Side-chain choices in a minibinder against a bacterial DUF2948 domain-containing protein

The target was a bacterial DUF2948 domain-containing protein: MIVELQLKGLKNKVDSSLKLKAFDEEGLTIISSLCQDSIIKINEFGYEQKSKRFAILMNRFCHEKENNKRIRSALHFDYVQKIKMKNINTKNKDETLVMLAVRFEVASMPSGSIVIEFSGNKAINLTIENIEVFLTDIGDSWVTNRKPDHDVD

The starting binder was a helical miniprotein of 94 residues: HDARRIRRRLREVVKEGLKRGLSGEDIDALGKIVVFAFNPRVRRALKREHPEIYRLFEGAIESVEGVFEILRFAKRHPREFRRALRVMKRAWRQ

Modelled complex:
């Protein structure tokens, strides 16, 4: 316990990692805000039928940090029953996606759809039984020389 | 407009919470306070049913520190805050 608290304190001063969960729409709004501008390669998302989990690996822009950093992150959604894609060609391995928002559309509470919106009028629609979403940063962040220029005040 | 303001405030409270060494649970709570504070239906319900807590939520719209004050209130008065939270969640879903 004492060693763990000391390491946590040091980590928070140098390079803090996110580990966030959302079980409702308001929690999803937090995750959506932090995932905006994430870069995803076409071959870095997928669905596991056995666990009913849809997962995305991405280079997340660290809006919560100074100095324009990015970090590898995993975003996954549980209780996913059906997946539809709009304007995404999964055979085009050179294509990258830029995430804009993640939102929930209720059908019959707690069920509905999660819509992952990307630039270029592209989207992934997940039919879900309920909201259960996890955002986990992996490894260390790195400095980038490019700041996303939407939402700049 | 409101969506842009909410995103900015969410990023601000996450940044500040990490600087203060807060747990993931506390950071989640700060973010939910922001989401509720910027929702007019939630504010109306809170004003009607929990006017003292509503006054704290007015501060959260104005500043990042106002959000932290609400978290501090929630930790000092967890039963009272939990009752207010049920009202806020109900209003949010409508």
């Amino acid at each position: 316990m004492i060693v763990e608290l000391q390491l946590k304190g040091l980590k928070n001063k140098v390079d803090s990692s996110l580990k966030l969960k959302a079980f409702d729409e308001e929690g999803l709004t937090i995750i959506s805000s932090l995932c905006q501008d994430s870069i995803i390669k076409i071959n870095e998302f997928g669905y596991e039928q056995k666990s009913k989990r849809f997962a995305i690996l991405m280079n997340r822009f660290c809006h919560e940090k100074e100095n324009n950093k990015r970090i590898r992150s995993a975003l996954h959604f549980d209780y996913v029953q059906k997946i539809k894609m709009k304007n995404i060609n999964t055979k085009n391995k050179d294509e990258t996606l830029v995430m804009l928002a993640v939102r929930f559309e209720v059908a019959s509470m707690p069920s509905g759809s999660i819509v992952i919106e990307f630039s270029g009028n592209k989207a992934i629609n997940l039919t879900i039984e309920n909201i259960e979403v996890f955002l986990t940063d992996i490894g260390d962040s790195w400095v980038t020389n490019r700041k996303p220029d939407h939402d700049v005040d | 407009h409101d969506a842009r303001r909410i995103r900015r405030r969410l990023r601000e409270v996450v940044k500040e919470g990490l600087k203060r060494g807060l747990s993931g649970e506390d950071i989640d709570a700060l973010g939910k306070i922001v989401v509720f504070a910027f929702n007019p239906r939630v504010r109306r319900a809170l004003k009607r049913e929990h006017p003292e807590i509503y006054r704290l939520f007015e501060g959260a719209i104005e500043s990042v520190e106002g959000v932290f004050e609400i978290l501090r209130f929630a930790k000092r008065h967890p039963r009272e805050f939990r009752r207010a939270l049920r009202v806020m969640k109900r209003a949010w879903r409508q």

The site centred on a target helix bearing E26, T29, I30, S33 and L34, flanked by loops with the acidic residues D24, E64, E66 and D151. The binder met it mainly with helices 1 and 2, while helix 6 touched one edge. All structures and outcomes described here were predicted by computer, and none was measured.

The first design carried G24Q in binder helix 2, where the glycine had only grazed target L20. It came out ahead in the prediction and became the current lead. The glutamine hydrogen-bonded to the backbone of target S17 and K19. Anchoring an amide there probably outweighed two losses elsewhere, the contact of binder R4 with target D151 and one hydrogen bond from binder R11 to target S33.

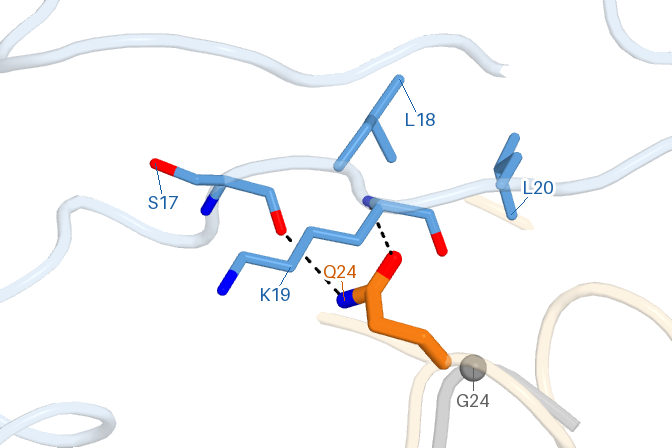
G24Q beside target S17, L18, K19 and L20, with the old side chain in gray, the new one in orange and target residues in blue. Dashes in these pictures mark polar contacts in a single prediction; the text counts only contacts that most of the models share.

L10I altered a helix 1 leucine that lay against target T29, I30 and S33. The mutation was expected to enhance affinity greatly and was carried forward. Isoleucine kept the contacts with I30 and S33, while binder K32 gained one with target I30 and binder W92 let go of target E26. The β-branched side chain may have let the binder settle more comfortably against the target helix.

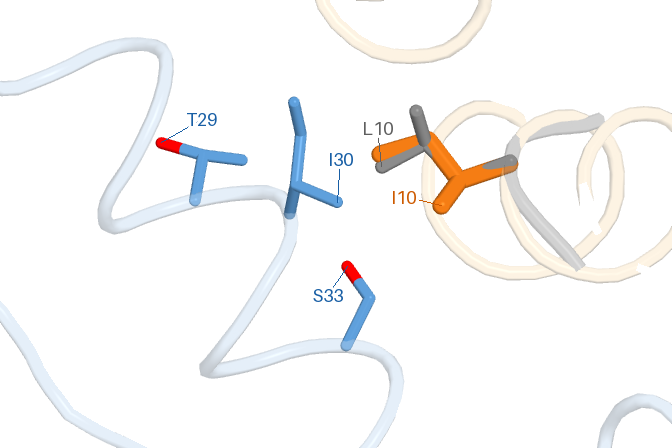
L10I with target T29, I30 and S33.

In helix 6, R93N replaced an arginine that rested on target M109. The change was predicted to be harmless but no improvement, and the current lead stood. Asparagine scarcely reached M109, while binder K89 formed salt bridges with target D24 and E26. Either these changes offset each other or this edge contributed little.

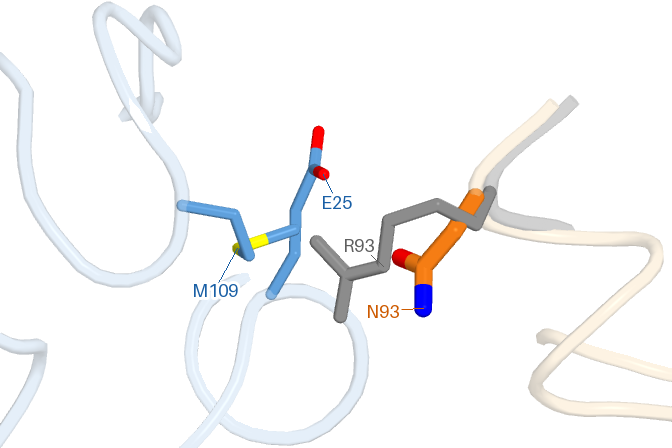
R93N near target E25 and M109.

R79E reversed the charge of another helix 6 arginine, one with no lasting target contact. This design came out about level with the current lead in the prediction and was not kept. The glutamate also stayed clear of the target, which probably explained the indifference to charge.

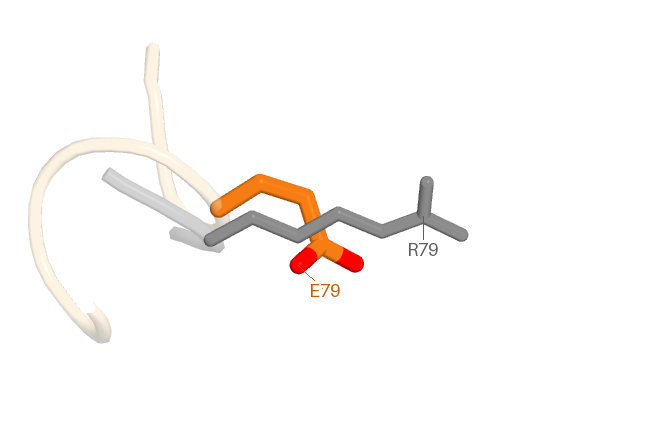
R79E, with no target residue close enough to be drawn.

R11Q changed a helix 1 arginine that hydrogen-bonded to target Q36 and the backbone of target S33, and leaned on target H63. The variant was expected to be a far weaker binder and was set aside. It could not be placed reliably on the target, so its contacts were unknown. The shorter side chain may have spanned this part of the site less well.

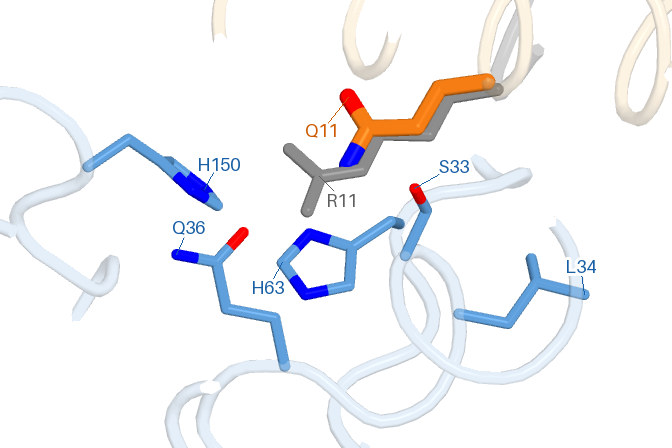
R11Q among target S33, L34, Q36, H63 and H150.

R11L put a hydrophobic residue in place of the same arginine, with its links to target S33, Q36 and H63. It came out far behind the current lead in the prediction. Leucine touched target S33, L34 and H63 but made neither hydrogen bond, and binder V14 lost contact with L34. Its modest nonpolar surface apparently did not make up for what arginine had supplied.

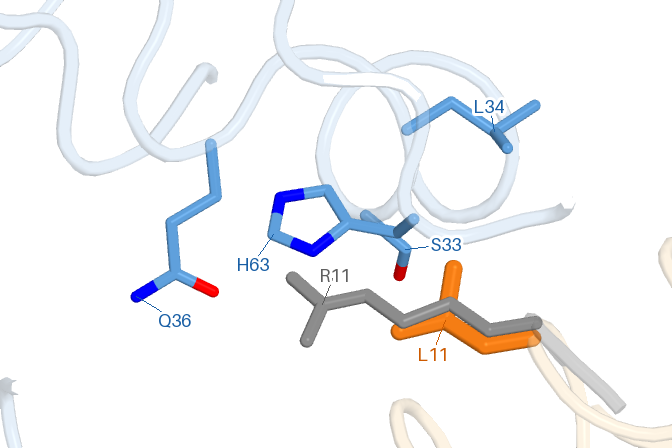
R11L with target S33, L34, Q36 and H63.

In helix 2, V35Y enlarged a valine that sat against target E26 and T29. The mutation was predicted to be very harmful. Tyrosine reached only the same two residues, and binder K32 lost its contact with target I30. A plausible reading was that the bulky ring held helix 2 away from the target.

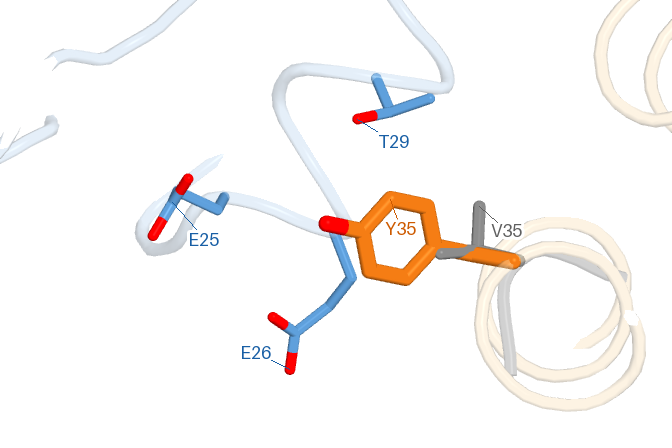
V35Y beside target E25, E26 and T29.

G31E introduced a charged side chain at a helix 2 glycine that just brushed target I30. It was expected to reduce affinity sharply, and no dependable model of the complex emerged. Glycine allows helices to approach closely, so glutamate probably crowded the interface while also bringing a charge against a hydrophobic surface.

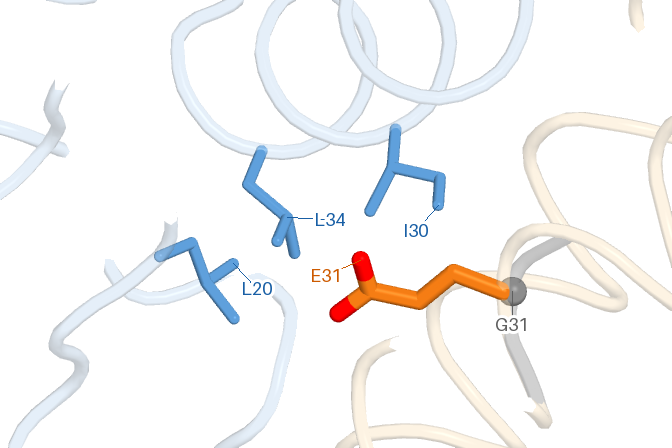
G31E laid onto the earlier design's pose, with target L20, I30 and L34.

The neighbouring mutation K32V removed a lysine that formed a salt bridge with target D24 and lay along target E26 and I30. This design fell far behind in the prediction, and its position on the target was uncertain. Lysine offers a long aliphatic stem with a positive tip, and a short, neutral valine presumably could replace neither beside these acidic residues.

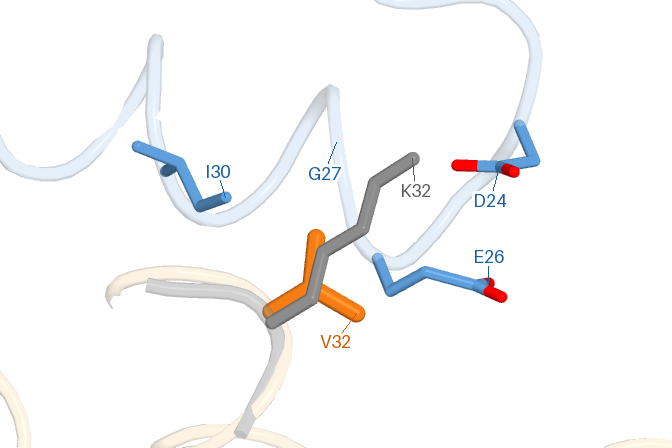
K32V laid onto the earlier design's pose, with target D24, E26, G27 and I30.

R11S placed a small polar residue where arginine had bridged target S33, Q36 and H63. It was expected to give a much weaker binder than the current lead. No trustworthy bound arrangement was found. Serine can form hydrogen bonds, but it probably lacked the reach and bulk to occupy this space.

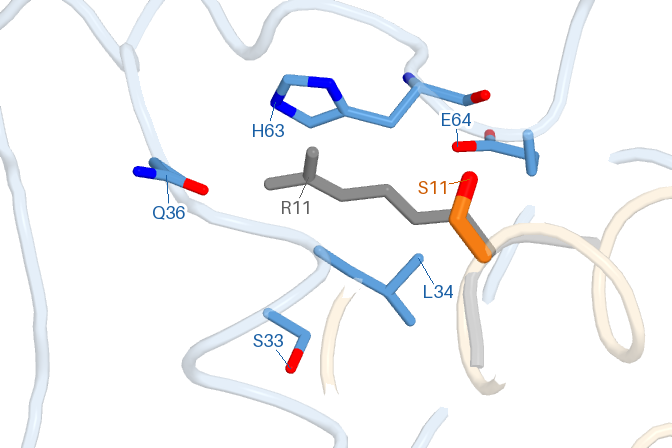
R11S with target S33, L34, Q36, H63 and E64.

Near the start of helix 1, D2S replaced an aspartate that had no persistent contact with the target. The mutation was predicted to be harmful and was dropped. Serine made no lasting contact either, and binder L18 gained one with target L18. The contacts did not explain this result.

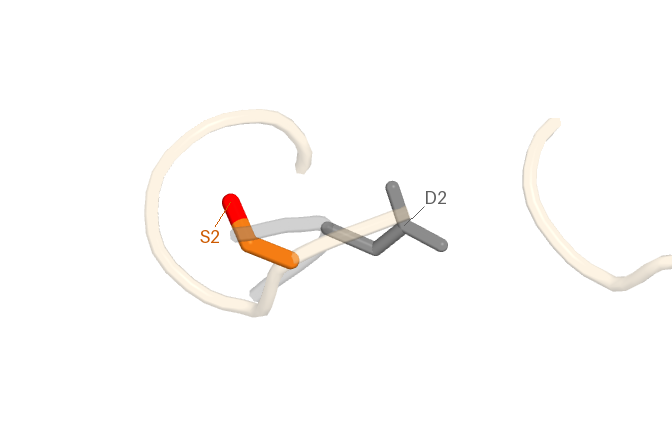
D2S, with no target residue near enough to be shown.

Q24W exchanged the binder glutamine that hydrogen-bonded to the backbone of target S17 and K19 and touched target L18 and K19. The design came out behind in the prediction. Tryptophan spread over target S17 through L20 but formed neither hydrogen bond, and binder K32 slipped off target I30. Pairing with the backbone seemed to be worth more here than covering it.

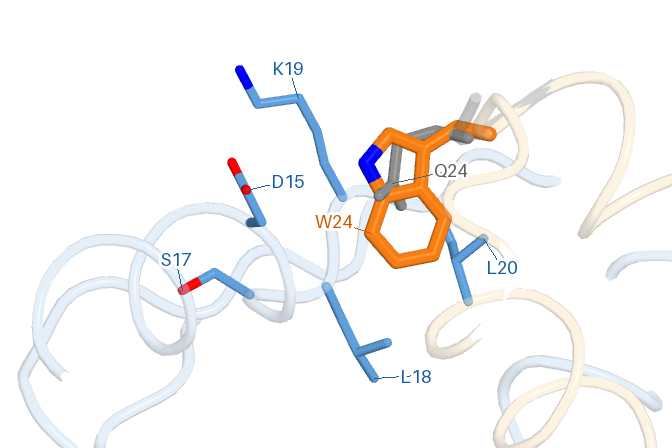
Q24W against target D15, S17, L18, K19 and L20.

D28M changed a helix 2 aspartate that made only glancing contact with target K21 and I30. It was expected to enhance affinity, and it joined G24Q/L10I in the current lead. Methionine nestled among target L20, A22, G27 and I30, while binder R7 and R11 each gained a hydrogen bond to target S33. Binder L18 also met target L18, although binder V35 left target E26. A flexible hydrophobic chain probably suited this nonpolar patch better than a carboxylate, which is costly to remove from water.

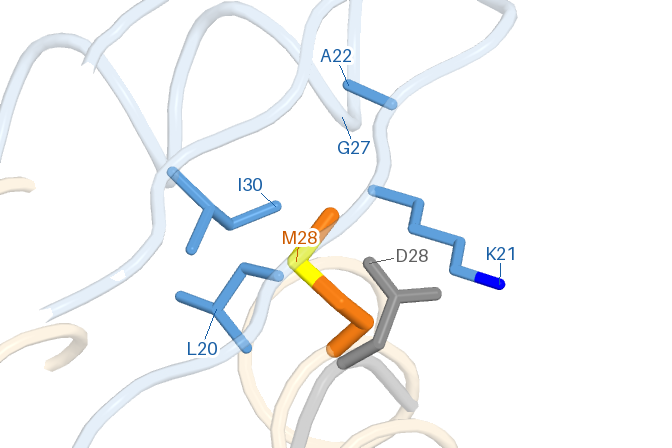
D28M among target L20, K21, A22, G27 and I30.

R11Q was then made in this new lead, where the arginine hydrogen-bonded to target S33 and Q36, touched H63 and formed a salt bridge with D151. The mutation was predicted to be harmful, though less severely than before, and was not kept. Glutamine retained H63 and the hydrogen bonds to Q36 and the S33 backbone. It lost the salt bridge and the other bond to S33, and binder L18 parted from target S16 and L18. Since the two R11Q designs differed only by D28M, the methionine probably helped hold the complex together.

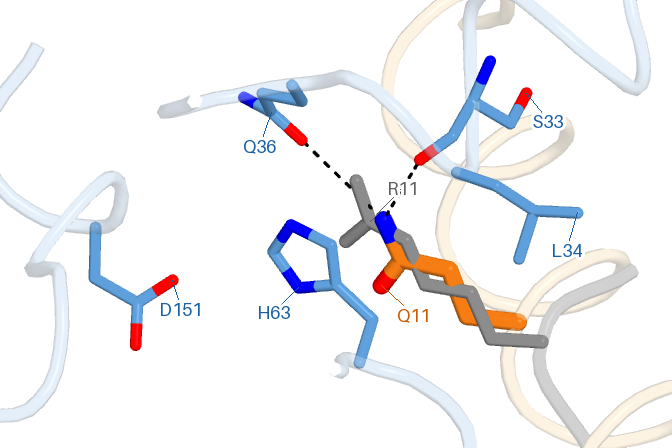
R11Q with target S33, L34, Q36, H63 and D151.

One helical turn away, R7N shortened an arginine that contacted target S33, hydrogen-bonded to S33 and Q36, and paired with target D151. Predicted affinity was essentially unchanged, so the current lead remained. Asparagine touched and hydrogen-bonded to S33 alone. The links from this position to Q36 and D151 thus appeared dispensable, as polar contacts that compete with water often are.

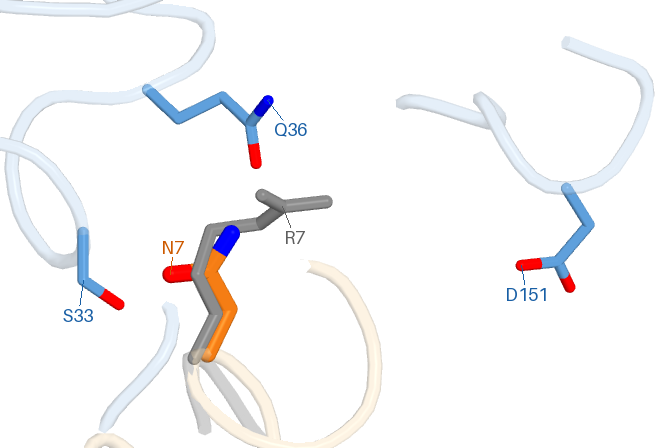
R7N near target S33, Q36 and D151.

I10Y put an aromatic ring in place of the isoleucine resting on target I30 and S33. It was expected to reduce affinity greatly. Tyrosine touched both residues and target T29, and helix 2 picked up contacts, but binder R7 lost its hydrogen bonds to target S33 and Q36. The ring may have forced the helices into a poorer fit, for which extra contacts were no compensation.

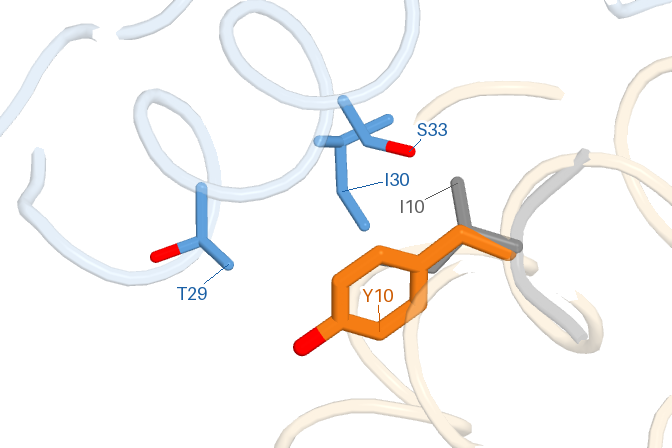
I10Y with target T29, I30 and S33.

R11F substituted phenylalanine for the arginine that engaged target S33, Q36, H63 and D151. The design came out roughly even with the current lead in the prediction and did not replace it. The ring lay against target S33, L34 and H63 without hydrogen bonds, and binder W92 regained contact with target E26. Broad packing could apparently stand in for arginine's polar bonds. Leucine had been tried only before D28M, however, so its poorer outcome could not be assigned to side-chain size alone.

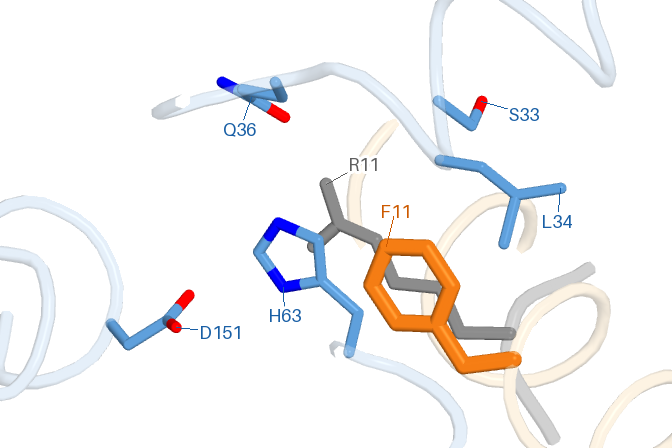
R11F among target S33, L34, Q36, H63 and D151.

The best design overall was L10I/G24Q/D28M, which had a confidently modelled interface and was expected to be a far stronger binder than the start: HDARRIRRRIREVVKEGLKRGLSQEDIMALGKIVVFAFNPRVRRALKREHPEIYRLFEGAIESVEGVFEILRFAKRHPREFRRALRVMKRAWRQ

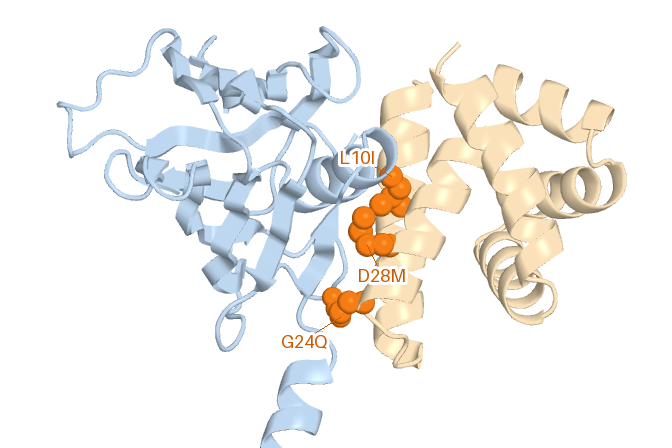
The whole final complex, with the target in pale blue, the binder in pale orange and the side chains that differ from the start as orange spheres.

The predictions favored a binder that gripped this target through helices 1 and 2. Around target I30, they preferred a compact, branched isoleucine at binder position 10 and a flexible, hydrophobic methionine at 28. Polar anchors flanked this core, with glutamine at 24 bonding to the backbone of target S17 and K19, and lysine at 32 pairing with target D24. Binder position 11 did best with a large side chain reaching target S33 and H63, either arginine or, at least alongside M28, phenylalanine.

Binder positions 7, 79 and 93 tolerated the one substitution tried at each. The predictions argued against tyrosine at 10 or 35, glutamate in place of G31, tryptophan at 24, valine at 32, and glutamine, leucine or serine at 11. They also favored keeping binder D2, although it made no lasting contact with the target.